# Editing a minibinder against a DUF2190 family protein

The target was a DUF2190 family protein from a Phycisphaerae bacterium, possibly a single domain of it.

Target sequence: MPARFVQRGLAVDFVPTVNVALGEVVVQGDLVGIARRNIRANTQGSLAVSGVFDIPKATGSGTQITVGAKVYWDANNKVGTASDGAGANKLVGKAVRTAPDTSMFVRVRLTQ

Starting binder sequence: SGGYTEEDIREMEQEKRDYSRDSRRDIREEEEKGDGDEELLEFEKQKFRRMMRFARRQIRRARRDYLERLAKQ

This is the structural model for those sequences.
Amino acid sequence: MPARFVQRGLAVDFVPTVNVALGEVVVQGDLVGIARRNIRANTQGSLAVSGVFDIPKATGSGTQITVGAKVYWDANNKVGTASDGAGANKLVGKAVRTAPDTSMFVRVRLTQ
Amino acid sequence: SGGYTEEDIREMEQEKRDYSRDSRRDIREEEEKGDGDEELLEFEKQKFRRMMRFARRQIRRARRDYLERLAKQ
């Protein structure tokens, strides 16, 4: 059967089981998105799955994320990191500028 | 962790200011769309407060590191 166009896919619908705050990074398997609005538990909301976002990053030695590097979501520490955590951290996207050791945020182009 | 310069700290403070300004604007826009959900808005504000605490801790650590290195010169 041929594929059928449904939507552009810049955002996807989802129904959370808990409240989701504006700006929260949400992981659904390998699909990572960001809530652009508050979403009440058990109601349909939207996750951005494309675009450029600043997400939190830890600072200190060894934390630099160079432009073009893959950025993963460390759900335990709620930060973007260059480490895939031995497969535990899901890909968020790629850094669009270098975030030095001192940067508290990393700017990421969402990719899947 | 170490080796922060005065310029690094200034950049970190600017990052915090930019993030705070953008976050407050986003929160205000959500309030203006107004489904009247106080609980959900408070949840968002709590997340914002946690992020600001994180940023302040990082800047405080960097400033302490800088001052300690300066004192050794």

All structures here were computed, and every effect on binding was judged from a model's prediction of the interface, not from a measurement.

## The two helices and the target's loops

The first candidate combined K33R in helix 1 with F54A in helix 2, and it scored below the starting design, which remained the reference. Binder K33 had rested against target R37, close to a like charge, while binder F54 had only grazed target K57, A58 and M104. The edits kept that positive charge and removed a large ring. The model could not place this candidate with confidence, so neither edit could be singled out.

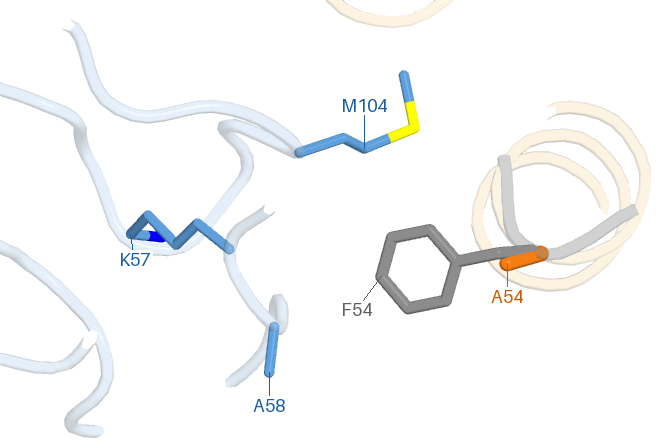
Binder F54A, laid onto the earlier design's pose beside target K57, A58 and M104, with the old side chain gray, the new one orange and target residues blue. The close-ups each come from a single predicted structure, whose polar contacts are dashed; the discussion ignores those that don't recur across predictions.

D8S, in helix 1, was predicted to strengthen binding and became the reference. Both aspartate and serine packed against target T102, while binder E44 lost its packing on target L22 and binder Q58 its packing on target T59. A small, neutral side chain may have been easier to accommodate beside the threonine, but no new contact accounted for the gain.

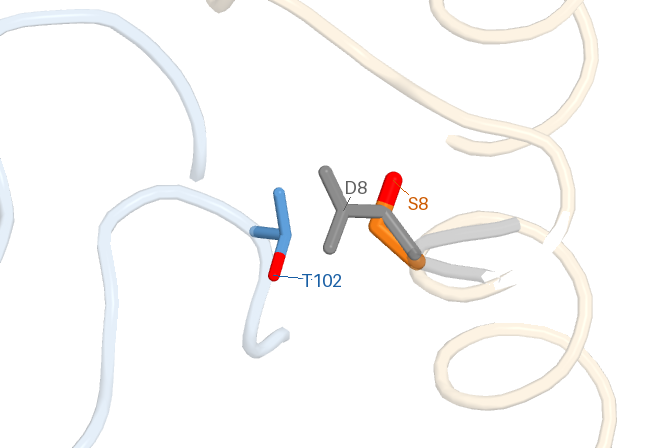
Binder D8S beside target T102.

Further along helix 1, S20D was expected to reduce affinity and was dropped. Neither residue made a lasting contact with the target, so the interface offered no explanation. An effect of the added charge on the binder's own helix was one possibility.

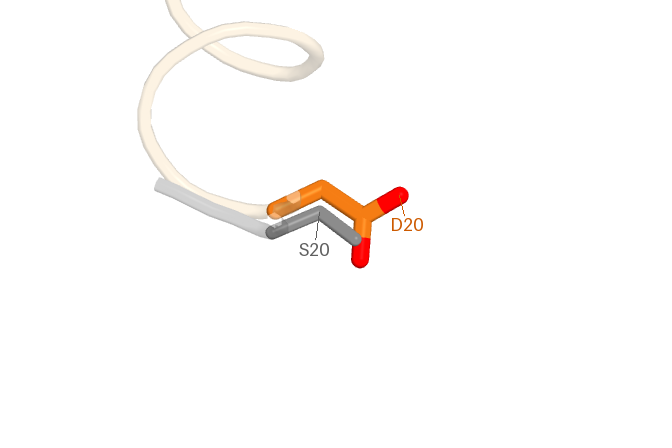
Binder S20D, with no target residue close enough to draw.

The candidate carrying Q58A, in helix 2, scored below the reference. The glutamine had hydrogen-bonded to target T59 and packed on target M104, and alanine kept only the packing. Binder Y4 gained a hydrogen bond to the backbone of target G60, but in this setting that apparently did not make up for the lost bond.

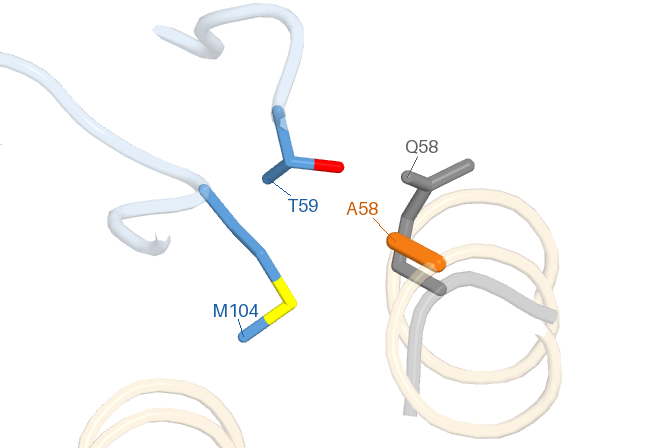
Binder Q58A near target T59 and M104.

Q58I was also predicted to weaken binding, so the glutamine stayed. Isoleucine could not form the hydrogen bond, only brushed target T59 and no longer packed on target M104. Binder S8, E30 and F43 lost packing on target T102, N38 and V20, respectively. These scattered losses suggested that the branched side chain disturbed how the whole binder sat.

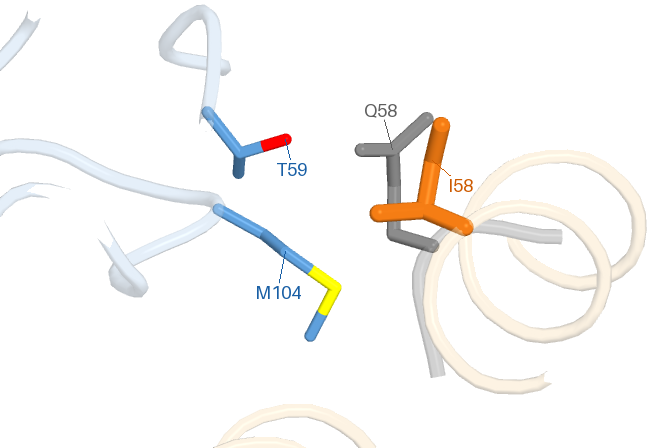
Binder Q58I near target T59 and M104.

## Helix 2 and the surface around target P56

E29A in helix 1 together with F54H in helix 2 was expected to enhance affinity, and both edits entered the reference. Binder position 29 had no stable target contact before or after. At position 54, phenylalanine had only skimmed target K57, whereas histidine packed on target P56, M104 and F105 and hydrogen-bonded to the backbones of K57 and M104. Histidine offers a flat ring with polar nitrogens, a plausible match for a hydrophobic patch edged by exposed backbone.

The pose also shifted. Binder G2 gained hydrogen bonds to target S61, and binder Y4 gained one to the backbone of target T59. Binder Y4 and S8 stopped packing on target T102, as did binder D26 on target L22. The contacts pointed toward F54H, but the two edits were not tested separately.

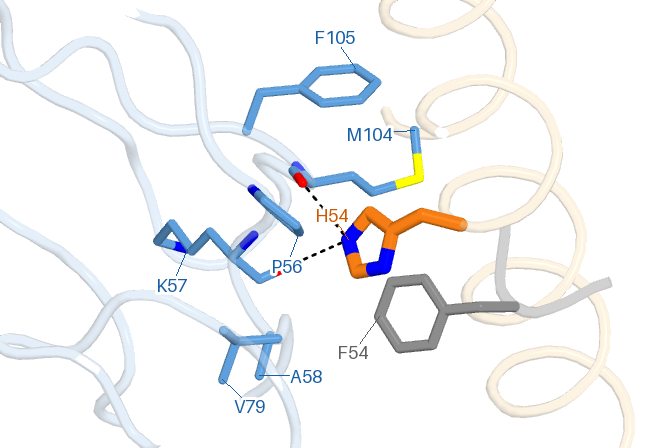
Binder F54H among target P56, K57, V79, M104 and F105.

E44M, in helix 2, scored above the reference and was carried forward. By then binder position 44 made no consistent contact with the target, and methionine added none. However, neighboring binder F43 began packing on target I34, and binder Y19 gained a hydrogen bond to target D54. The benefit was probably indirect, perhaps a small adjustment in how the helices settled.

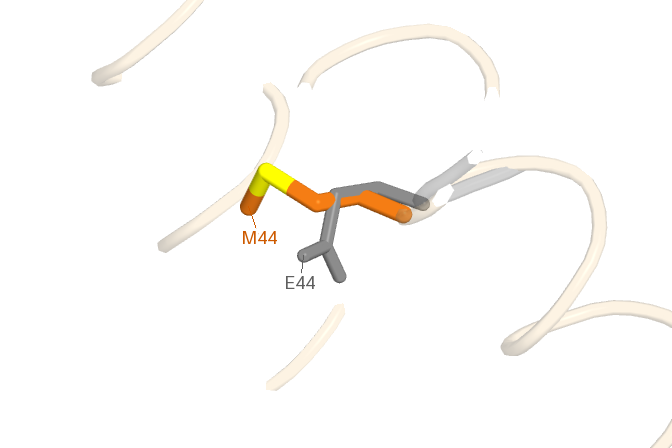
Binder E44M, with no target residue within drawing range.

## The N-terminal loop and helix 1

A candidate with S8M and E15F, both in helix 1, was predicted to weaken binding and was set aside. Methionine packed on target G60 and T102, where serine had just touched T102. Phenylalanine kept the glutamate's packing on target S103, M104 and F105, but lost its hydrogen bonds to S103 and the M104 backbone. Extra hydrophobic bulk seemed a poor exchange for those bonds, although either edit could have contributed.

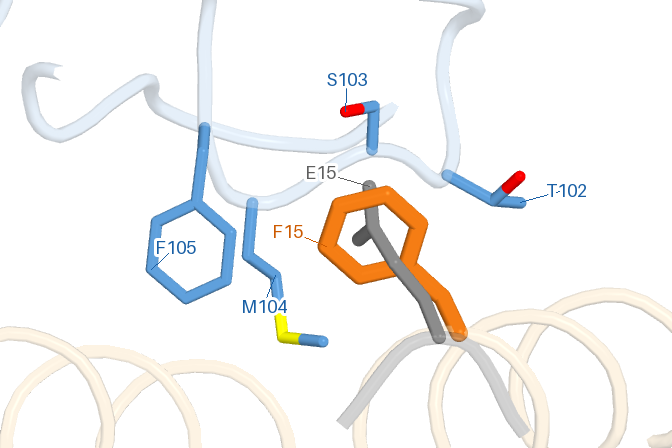
Binder E15F beside target T102, S103, M104 and F105.

Y4E in the N-terminal loop, paired with E15S, scored far below the reference. Binder Y4 had packed on target T59 and G60 and hydrogen-bonded to T59 and its backbone, whereas glutamate made only glancing contact. Serine at binder position 15 seemed too short to maintain the bonds to target S103 and M104. Binder G2 also lost its backbone pairing with target S61, and binder Q58 its bonds to target T59. Two attachment points had loosened together, and their shares of the loss could not be separated.

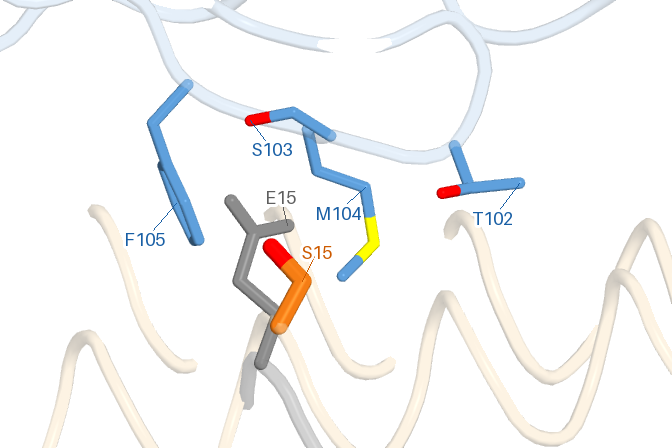
Binder E15S near target T102, S103, M104 and F105.

## The helices along the target's G23, D54 and M104

K16M in helix 1 with K47N in helix 2 left predicted binding essentially unchanged, and neither edit was kept. Binder position 16 only skirted target M104 with either side chain. Binder K47 had hydrogen-bonded to the backbone of target D54, while the shorter asparagine merely brushed target L22. That bond appeared dispensable, unless the other edit had masked its loss.

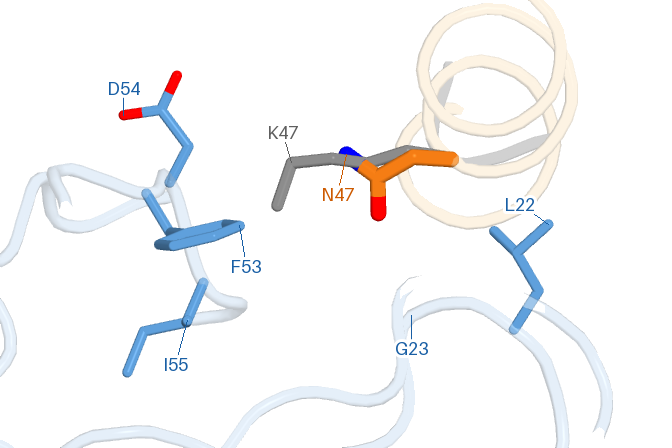
Binder K47N near target L22, G23, F53, D54 and I55.

A55M, in helix 2, scored level with the reference and was not adopted. Alanine had packed on target M104, and methionine reached target F105 as well, but binder Y19 lost its hydrogen bond to target D54. The hydrophobic patch accepted a longer side chain, with the gain and loss possibly canceling.

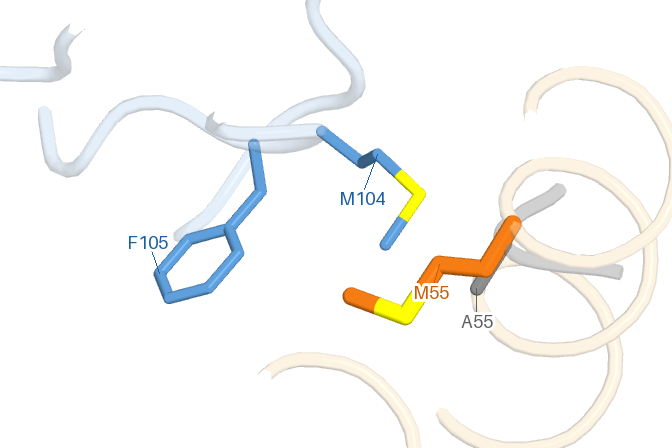
Binder A55M against target M104 and F105.

The helix 2 edits K47H and H54F were together expected to leave affinity about the same, so the reference stood. Histidine at binder position 47 kept the bond to the backbone of target D54 and added packing there. Phenylalanine at binder position 54 packed on target P56, V79 and M104, but gave up target F105 and the backbone hydrogen bonds. Binder Y4, E15 and F43 each lost some packing too. In this pose, a nonpolar ring could apparently stand in for H54, at least alongside K47H.

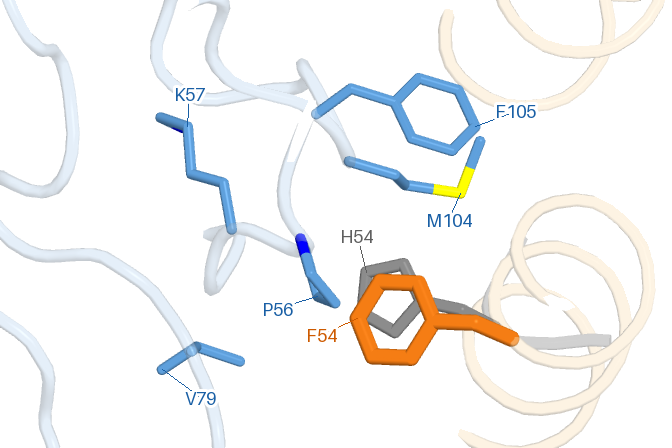
Binder H54F among target P56, K57, V79, M104 and F105.

Y4T in the loop and H54I in helix 2 were predicted to weaken binding greatly, and both were discarded. Threonine kept none of the tyrosine's hold on target T59 and G60. Isoleucine packed only on target P56 and could not make the histidine's hydrogen bonds. Binder G2 lost its backbone pairing with target S61, and binder M12 and E15 lost packing, while binder K47 gained a bond to the backbone of target G23. Both candidates that replaced Y4 had fared much worse, which suggested that the tyrosine mattered, though each carried a second edit.

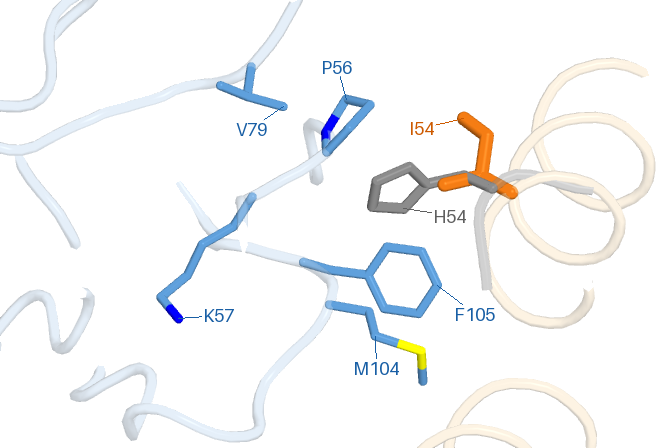
Binder H54I near target P56, K57, V79, M104 and F105.

With Q58F, the candidate fell far below the reference and was rejected. The glutamine had hydrogen-bonded to target T59 and its backbone and packed on target M104. With phenylalanine, no reliable pose emerged. Together with the earlier isoleucine result, this suggested little room for a bulky hydrophobic side chain at this position.

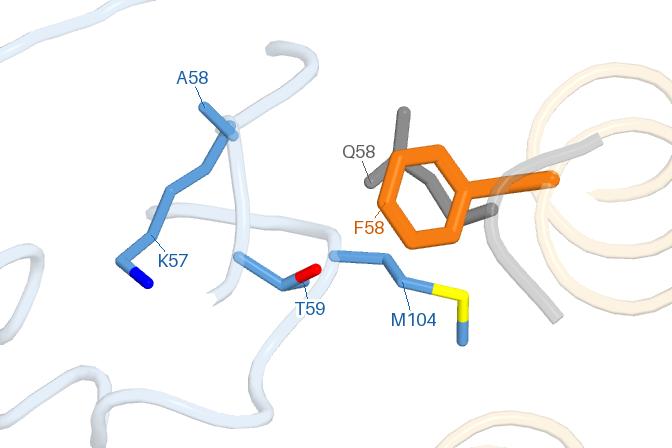
Binder Q58F near target K57, A58, T59 and M104.

Q58A combined with D65E, both in helix 2, was expected to enhance affinity, and the pair joined the reference. Alanine again gave up hydrogen bonding to target T59 while still packing on target M104. Binder position 65 had no lasting target contact with either acid.

Q58A alone had scored below an earlier reference, before the pose shifted. Binder Y4 now also bonded to target T59, which may have made the glutamine unnecessary. Alternatively, D65E may have helped, since glutamate generally suits a helix better than aspartate. The contacts did not distinguish these explanations.

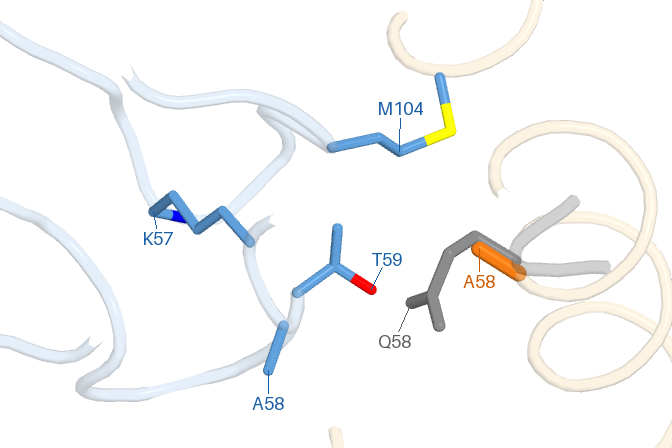
Binder Q58A near target K57, A58, T59 and M104.

K47T, in helix 2, scored above the reference and replaced it. The lysine by then only grazed target D54, and threonine touched target G23 just as lightly. One turn away, however, binder F43 gained packing on target G23. Threonine may have let that ring settle closer, although length alone was an incomplete explanation, since the earlier candidate containing K47N had shown no gain.

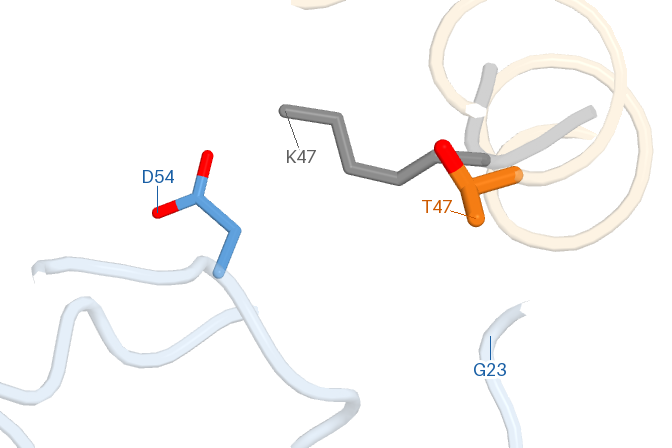
Binder K47T near target G23 and D54.

## The patch around target I34 and F53, and the surface of helix 1

F43Y, in helix 2, made no appreciable difference to predicted binding and was not retained. Phenylalanine had packed on target L22, G23, I34, R36 and F53, and tyrosine kept all of these except I34. The shared aromatic ring seemed to do the work, as the added hydroxyl formed no hydrogen bond to the target.

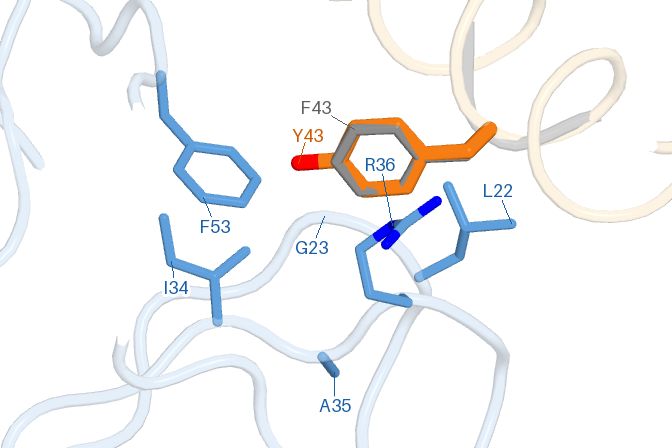
Binder F43Y among target L22, G23, I34, R36 and F53.

The charge reversal E13R, in helix 1, scored about even with the reference, which stayed in place. Neither side chain engaged the target in any sustained way, consistent with a position whose charge mattered little to the interface.

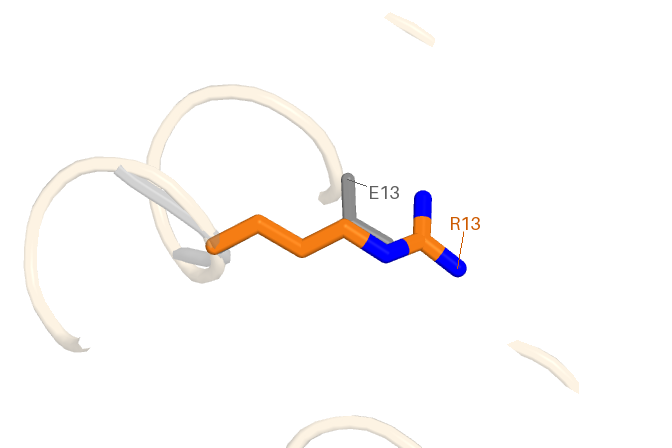
Binder E13R, with no target residue near enough to show.

F43R was expected to reduce affinity sharply, and the phenylalanine was kept. Arginine packed on target L22, R36 and R37 and hydrogen-bonded to the R36 backbone, but it lost target G23, I34 and F53 and brought a positive charge close to R36. Farther away, binder G2 lost its bonds to target S61, and binder E11 its bond to target T102. Lost hydrophobic packing and charge repulsion probably both unsettled the pose.

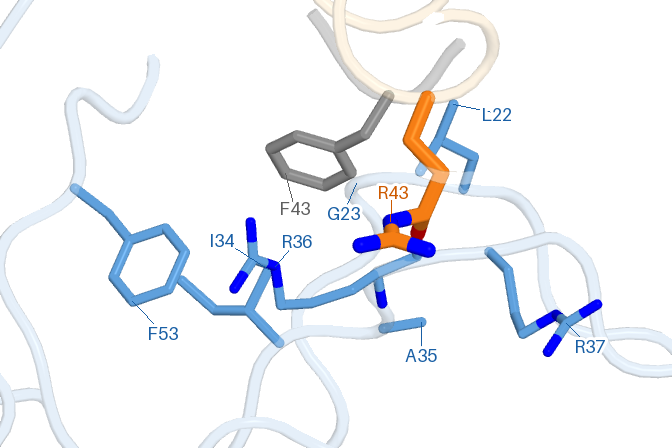
Binder F43R near target L22, G23, I34, R36, R37 and F53.

## The whole interface

The best design carried D8S, E29A, F54H, E44M, Q58A, D65E and K47T. It scored far above the starting design, and its interface was modelled with confidence.

Final binder sequence: SGGYTEESIREMEQEKRDYSRDSRRDIRAEEEKGDGDEELLEFMKQTFRRMMRHARRAIRRARREYLERLAKQ

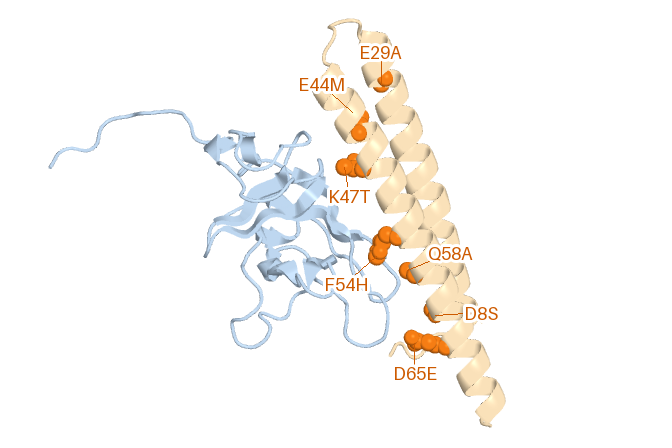
The final complex, with the target pale blue, the binder pale orange and the side chains that differ from the start shown as orange spheres.

The predictions favored hydrophobic packing on two target patches. One, around target L22, G23, I34 and F53, suited an aromatic ring at binder position 43, either phenylalanine or tyrosine. The other, around target P56, M104 and F105, was covered by binder M12, M51, H54, A55, A58 and I59. A ring was favored at binder position 54, where histidine also bonded to the target's backbone. Alanine sufficed at binder position 55 and, in the final setting, at 58. The best design had serine at position 8 and threonine at 47, both at the margins of the interface.

Polar contacts surrounded this packing. The predictions favored keeping binder Y4 against target T59 and G60, with binder G2 paired to target S61, and keeping binder E15 bonded to target S103 and the M104 backbone. Binder E11, Y19, E39 and R50 added polar links to target T102, D54, R37 and the L22 backbone, respectively, though these positions were never edited.

The predictions disfavored arginine at binder position 43 beside target R36, bulky hydrophobic side chains at 58, aspartate at 20, and the combinations that removed Y4 or E15.